The target is the immunity protein Imm1 from Pseudonocardiaceae.

Target sequence: MVALRAWYDPDNDDEPIIVGTTADVDTFLDRLQADRAAMQVPPLMQLSRRDAEGWAVLHIGVNTDRGVLAHTDATGSFVTTNGTATDQPLTYDYMGHVREVPGNAEVPLDDVRRAVHEFVITNGARPTSVEWQPDEV

Starting nanobody, numbered sequentially along the chain: QVQLQESGGGLVEAGGSLRLSCLGSGLISSFNKVGWFRQAPGKEREFVASILIFGDSTNYADSVKGRFTISRDNAKNTVYLQMSSLKPEDTAVYYCAGRAVFGPRVWGQGTQVTVSS

Structure prediction before any mutation:
Amino acid sequence: MVALRAWYDPDNDDEPIIVGTTADVDTFLDRLQADRAAMQVPPLMQLSRRDAEGWAVLHIGVNTDRGVLAHTDATGSFVTTNGTATDQPLTYDYMGHVREVPGNAEVPLDDVRRAVHEFVITNGARPTSVEWQPDEV
Amino acid sequence: QVQLQESGGGLVEAGGSLRLSCLGSGLISSFNKVGWFRQAPGKEREFVASILIFGDSTNYADSVKGRFTISRDNAKNTVYLQMSSLKPEDTAVYYCAGRAVFGPRVWGQGTQVTVSS
Repeated sequence: MVALRAWYDPDNDDEPIIVGTTADVDTFLDRLQADRAAMQVPPLMQLSRRDAEGWAVLHIGVNTDRGVLAHTDATGSFVTTNGTATDQPLTYDYMGHVREVPGNAEVPLDDVRRAVHEFVITNGARPTSVEWQPDEV
Repeated sequence: QVQLQESGGGLVEAGGSLRLSCLGSGLISSFNKVGWFRQAPGKEREFVASILIFGDSTNYADSVKGRFTISRDNAKNTVYLQMSSLKPEDTAVYYCAGRAVFGPRVWGQGTQVTVSS
């Protein structure tokens, strides 16, 4: 089984945690959700696949009862959408770095969790259980 | 922070061609996407084309499809916009922009393209 690499802790950014199951990734999602309560801006993590068959990266943000995903592979880059039209970005924190997330990218956290499970089970495919918009430059 | 520098603009007759270059002061591989935008006098800045830095995905505005081609050379740290079959309505300042996933957008200074009839 191909193992995914999880990146979250800003103090240990050269030592990824290996994720092989949905239970493993739920541990990280639970940590992000718990950490959110003590943070001024919501946290992001990265979950990546890289092997002989290709690569994919999922950025995962958790903001109390909502969250955001971005999926990138060689064919494209996409971010979640809740279907509303908004141009006010939201601020997230990735390992100490400021990130700006489209304001309409947040979806219910249960949807985020299901989509992340799908990414794990499919070994990196873009989840189908949420709606996507292109990640614009 | 990577800075972007455009070059290759100028005056060209309708039907002509130009190639714009966008050179990074640091590694453009720190971006997820790089794109070109343009702004004509009295108009808002509009999207022209974009390219995924680590893949083959490109996107174009409908008004330039079939006439413009975006490409990259990561070893030269450069993104190109090949413009062909130029029209007077392509006259604008052309800007290069780049960003990482959810990262801040970085803009170049712009290069003027003027297409005469």

Every structure and every effect on binding described here is predicted by computation, not measured.

## Design 1: K33→R and F102→V

The binder's K33, in CDR1, hydrogen-bonds to the backbone of target D135 and touches V137. Its F102, in CDR3, nestles among target L44, A70, V79 and R99 through P102. What happens with K33→R and F102→V?

Result: The design comes out far behind in the prediction, so the starting nanobody remains the reference, the best design so far. No reliable binding position emerges. Valine may be too small to replace the ring, though the two changes are not separated.

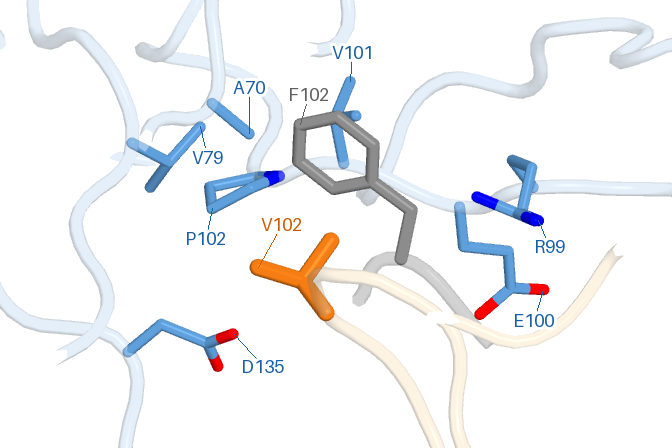
F102→V near target A70, V79 and E100, with the old side chain gray, the new one orange and target residues blue. Dashes in these pictures mark polar contacts in a single prediction; the text counts only contacts that most of the models share.

## Design 2: F54→L and S57→I

In the binder's CDR2, F54 rests against target W55, and S57 hydrogen-bonds to the backbone of target T75. How do F54→L and S57→I fare?

Result: They are predicted to destabilize the complex greatly, leaving its arrangement uncertain. Isoleucine lacks serine's hydroxyl, which could be part of the cost.

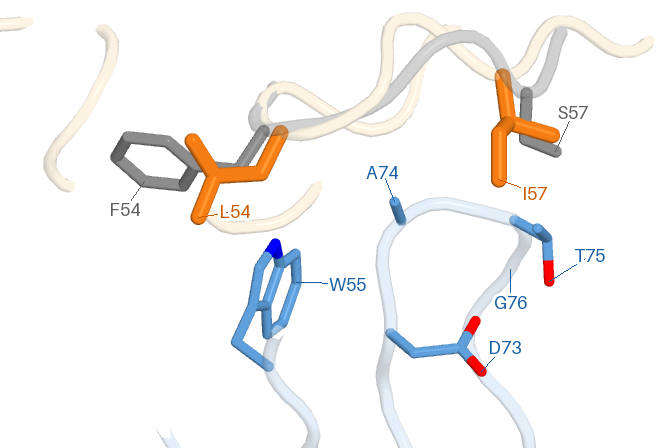
F54→L and S57→I, overlaid on the earlier pose near target W55 and T75.

## Design 3: R99→K

The binder's R99, in CDR3, hydrogen-bonds to the backbone of target E136 and lies against V137. What does R99→K do?

Result: The prediction puts it far behind, with no dependable placement. The charge is preserved, so arginine's reach or hydrogen bonding may matter among these particular neighbours.

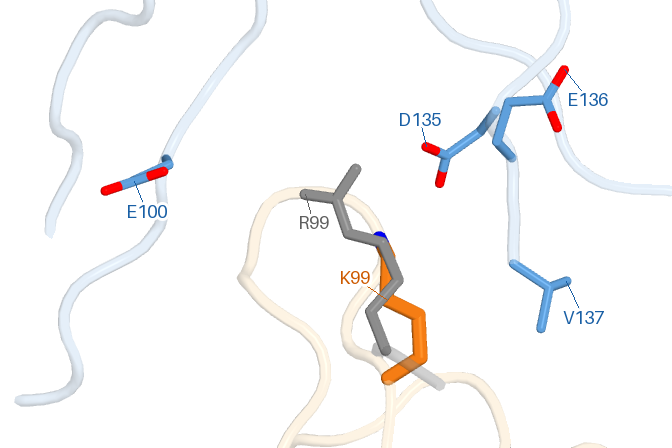
R99→K beside target D135, E136 and V137.

## Design 4: G55→S and S57→T

Binder G55, in CDR2, grazes target A74, while binder S57 bonds to the backbone of target T75. What follows from G55→S and S57→T?

Result: A large destabilization is predicted, and the contacts cannot be read. The loop may need glycine's backbone freedom or lack room for threonine's methyl group.

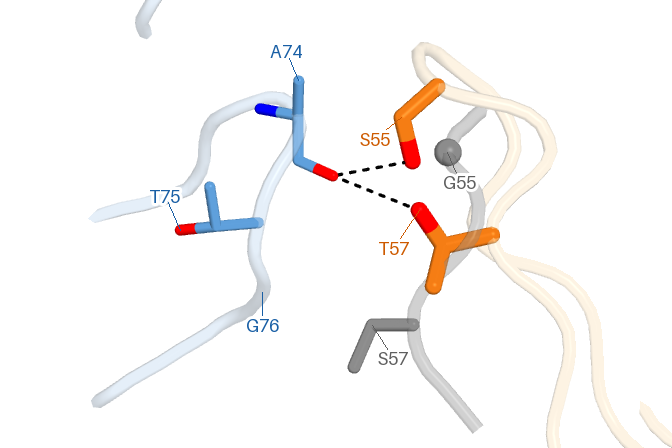
G55→S and S57→T beside target A74, T75 and G76.

## Design 5: K33→R and F54→L

Binder K33 meets target D135 and V137, and binder F54 meets target W55. What if K33→R is paired with F54→L?

Result: The pair comes out ahead in the prediction and becomes the reference. R33 keeps the bond to target D135's backbone and leans on E136, while L54 still touches target W55 and adds a backbone hydrogen bond to it. Binder F47, S50 and N59 gain contacts with the target's last residues, E136 and V137, although binder R99 loses its original ones there. This rearrangement may explain the gain, which neither change can claim alone. It also suggests that F102→V and S57→I drove the earlier losses.

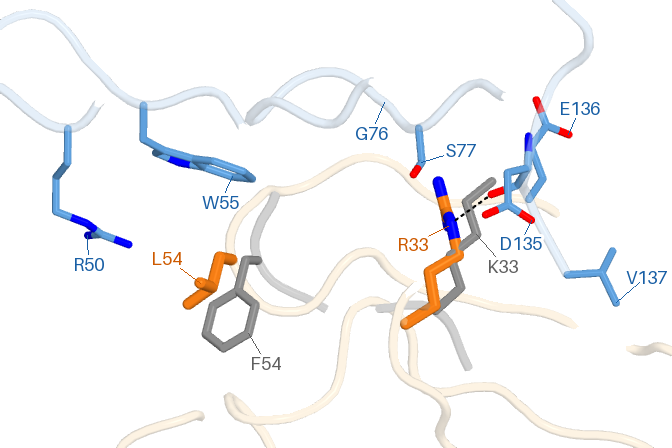
K33→R and F54→L with target W55, D135, E136 and V137.

## Design 6: F102→Q

Binder F102 covers target L44, A70 and V79 and pairs its backbone with that of target E100. How does F102→Q compare?

Result: It falls far behind in the prediction, and the nanobody finds no clear position. A flexible, polar amide is probably a poor match for this hydrophobic patch.

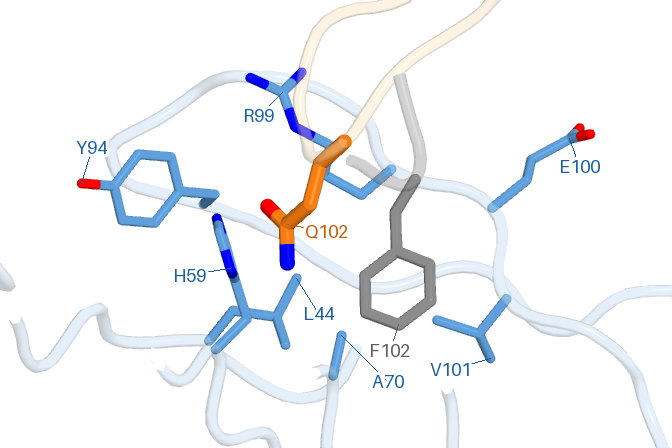
F102→Q, overlaid on the earlier pose near target L44, H59 and A70.

## Design 7: L52→Y and G55→S

In CDR2, binder L52 sits against target T72, A74 and G76, and binder G55 brushes A74. What comes of L52→Y with G55→S?

Result: The complex is predicted to be much less stable, with no trustworthy structure. Both changes add bulk beside the same target turn, so either could crowd it.

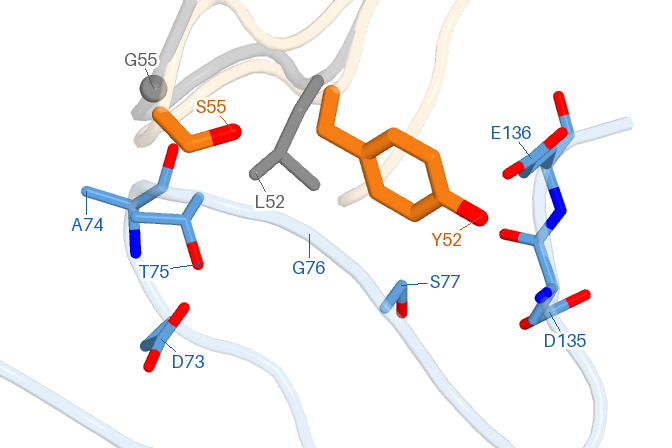
L52→Y and G55→S, overlaid on the earlier pose near target A74, T75 and G76.

## Design 8: S50→R and R105→S

Binder S50, in CDR2, hydrogen-bonds to the backbone of target E136. Binder R105, in CDR3, touches target V137 and bonds to its backbone. What do S50→R and R105→S bring?

Result: This design trails far behind in the prediction, its binding mode unresolved. Removing R105 may release the target's acidic tail, or arginine may not fit at binder position 50.

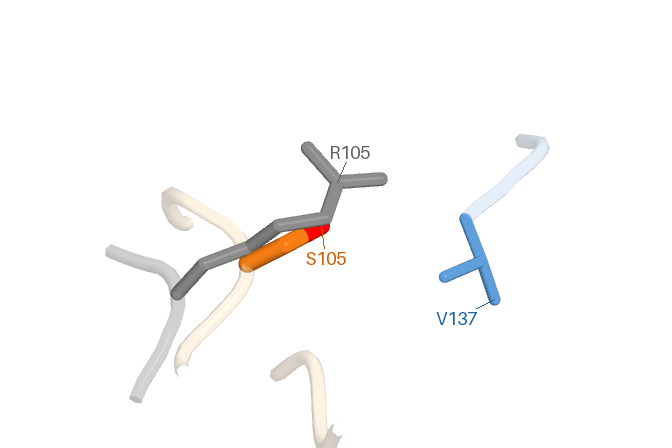
R105→S beside target V137.

## Design 9: R99→K

In the current reference, binder R99 forms a salt bridge with target D135 and bonds to the backbone of V137. What does R99→K do here?

Result: It is predicted to stabilize the complex and is carried forward. K99 lies against target E136 and forms a salt bridge with it. Binder R33 shifts to the backbone of target E136 and touches V137, binder N32 bonds to target D135, and binder F37 leaves V137. The same change lost heavily in design 3, so its value depends on R33, L54 or both, perhaps because they reposition the tail to suit a shorter side chain.

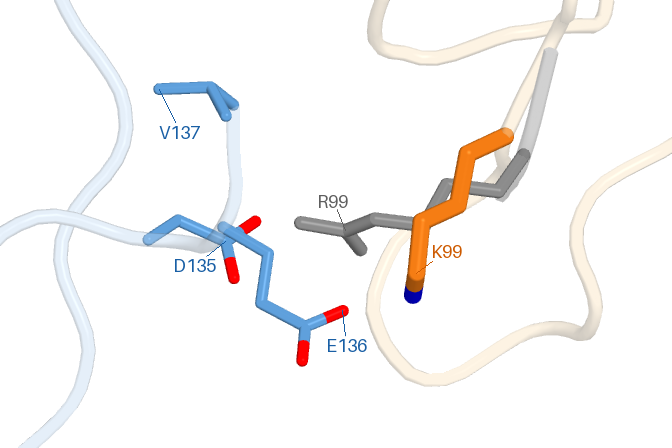
R99→K with target D135, E136 and V137.

## Design 10: S50→I

Binder S50 now makes only glancing contact with target V137. Where does S50→I lead?

Result: The design comes out behind in the prediction. The nanobody binds in a different pose, with I50 against target W55, which suggests that the larger, branched side chain does not suit the previous arrangement.

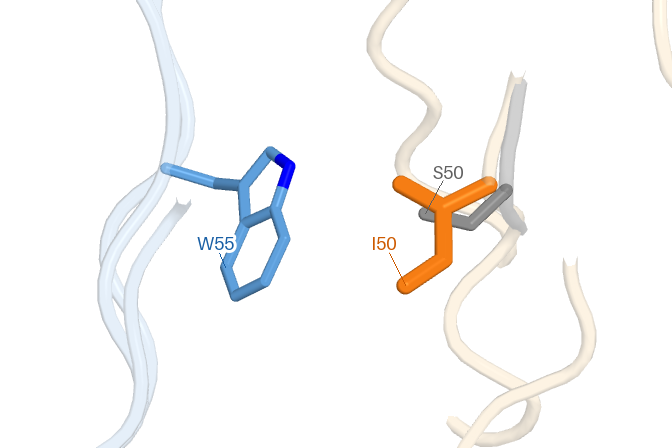
S50→I near target W55, with the old binder overlaid on the new pose.

## Design 11: R33→K and G55→S

Binder R33 holds the backbone of target E136 and touches V137, while binder G55 skims target A74. How do R33→K and G55→S perform?

Result: Strong destabilization is predicted, without a settled pose. Every design containing G55→S has lost, but always with a second change, so its role stays uncertain.

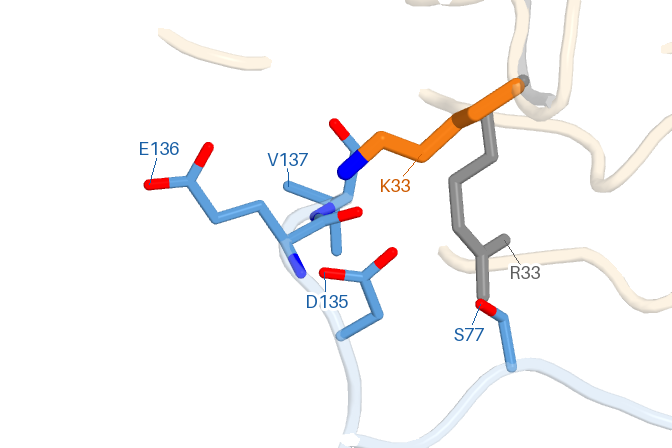
R33→K, overlaid on the earlier pose near target D135, E136 and V137.

## Design 12: L52→Y and F102→P

Binder L52 contacts target T72, A74 and G76, and binder F102 fills the hydrophobic patch while bonding to target E100. What about L52→Y with F102→P?

Result: The pair lands far behind in the prediction and yields no convincing complex. Proline has neither an aromatic ring nor a backbone NH, so it could spoil both packing and backbone pairing. Tyrosine may contribute too.

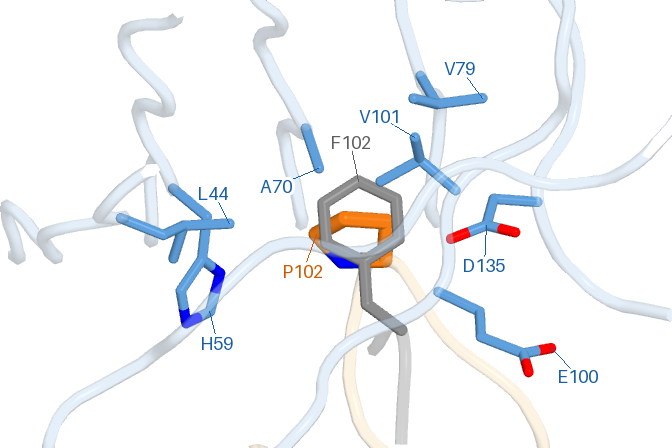
F102→P among target L44, A70, V79 and E100.

## Design 13: G103→K

Binder G103, in CDR3, lies just within reach of the target's R99. What is the effect of G103→K?

Result: It is predicted to destabilize the complex severely, and no firm placement is found. Lysine might be repelled by that arginine, or the loop may need glycine to position binder F102.

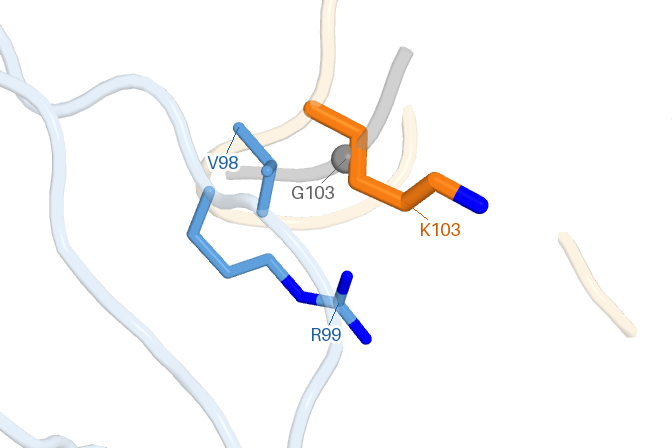
G103→K beside target V98 and R99.

## Design 14: L52→I and L54→R

Binder L52 lies along target T72, A74 and G76, and binder L54 rests on target W55. How do L52→I and L54→R turn out?

Result: They come out far ahead in the prediction, making this the new reference. I52 fits against target W55 and G76, and R54 lies on W55 with a backbone hydrogen bond to it. Binder N32 trades target D135 for T72, and binder S57 pairs its backbone with target A74. A closer fit around W55, possibly including a cation–π interaction, may outweigh the like charge of target R50 near R54. Neither change is tested alone.

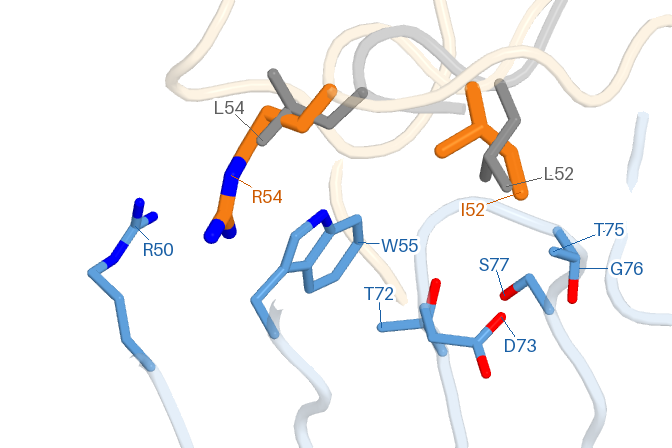
L52→I and L54→R with target R50, W55, T72 and G76.

## Design 15: R33→K

Binder R33 still bonds to the backbone of target E136 and touches V137. What does R33→K do by itself?

Result: The prediction places it far behind, with no well-defined interface. Positive charge alone appears insufficient here, and arginine's longer reach and broader hydrogen-bonding group probably hold the tail better.

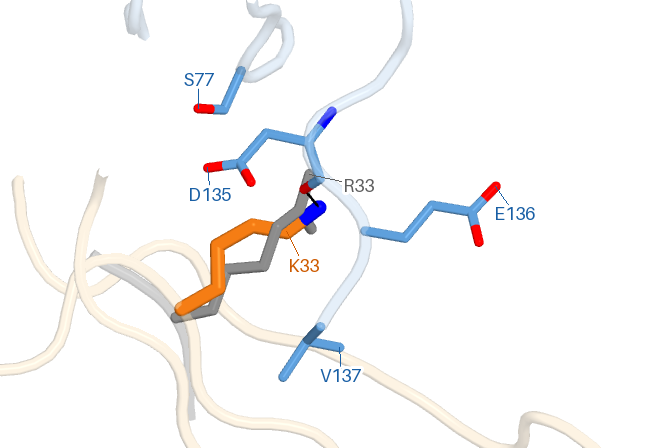
R33→K near target S77, D135, E136 and V137.

## Design 16: N32→L and N59→G

Binder N32, in CDR1, hydrogen-bonds to target T72 and S77, and binder N59, in CDR2, touches target V137. What happens with N32→L and N59→G?

Result: Together they are predicted to destabilize the complex greatly. The pose shifts: L32 meets target V57, H59 and T72, while G59 has no lasting contact. Binder S30 reaches target H97 and R99, and binder R54 reaches target W7, but binder R33 and F47 lose contacts with the tail. The new packing apparently cannot repay those losses and the missing N32 bonds.

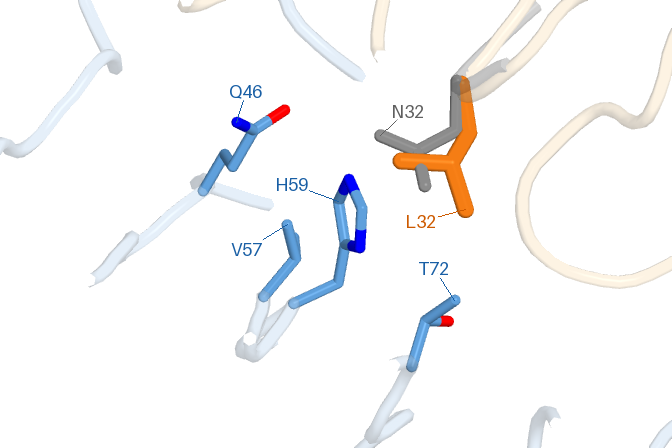
N32→L near target V57, H59 and T72, with the old binder overlaid on the new pose.

## Design 17: R54→Y

Binder R54 lies on target W55, close to the positive charge of target R50. How does R54→Y fare?

Result: It comes out far behind in the prediction, with no credible pose to explain why. Removing the like charge is not enough, and a rigid ring may fit beside binder I52 less well than a flexible chain.

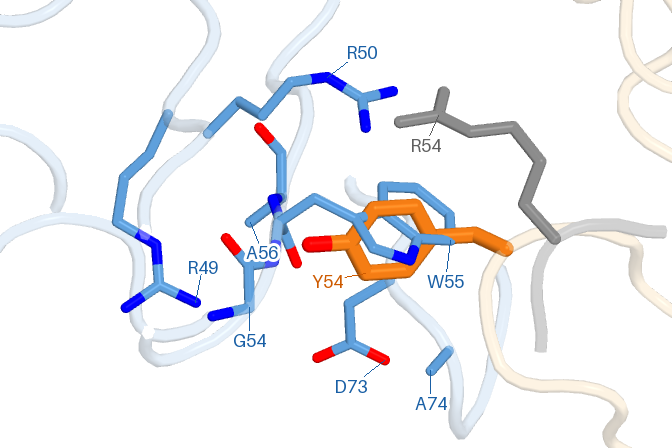
R54→Y, overlaid on the earlier pose near target R50, W55 and A74.

## What does this target want from a binder?

The best design is design 14, which carries K33→R, L52→I, F54→R and R99→K relative to the start. It comes out far ahead of the starting nanobody in the prediction, with a confidently modelled interface.

Final sequence: QVQLQESGGGLVEAGGSLRLSCLGSGLISSFNRVGWFRQAPGKEREFVASIIIRGDSTNYADSVKGRFTISRDNAKNTVYLQMSSLKPEDTAVYYCAGKAVFGPRVWGQGTQVTVSS

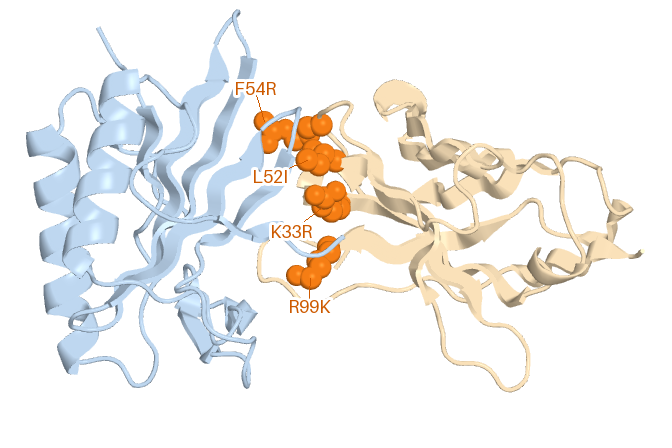
The whole final complex, with the target pale blue, the binder pale orange and side chains that differ from the start as orange spheres.

The predictions favor phenylalanine at binder position 102, covering target L44, A70 and V79, with glycine next to it at 103. They also favor positive side chains around the target's acidic tail, D135 to V137: arginine at binder position 33, the retained R105, and lysine at 99, which helps only after the changes at 33 and 54.

Around target W55 and the stretch from T72 to S77, the preferred combination is binder I52 with R54, supported by hydrogen bonds from N32, D56 and S57.

The predictions argue against glutamine at binder position 102, lysine at 33 or 103, isoleucine at 50 and tyrosine at 54. Replacing binder N32, G55, S57, N59 or R105 also looks risky, though that evidence comes only from paired changes. Even arginine and lysine are not interchangeable here, and the predicted preference can reverse when other interface residues change.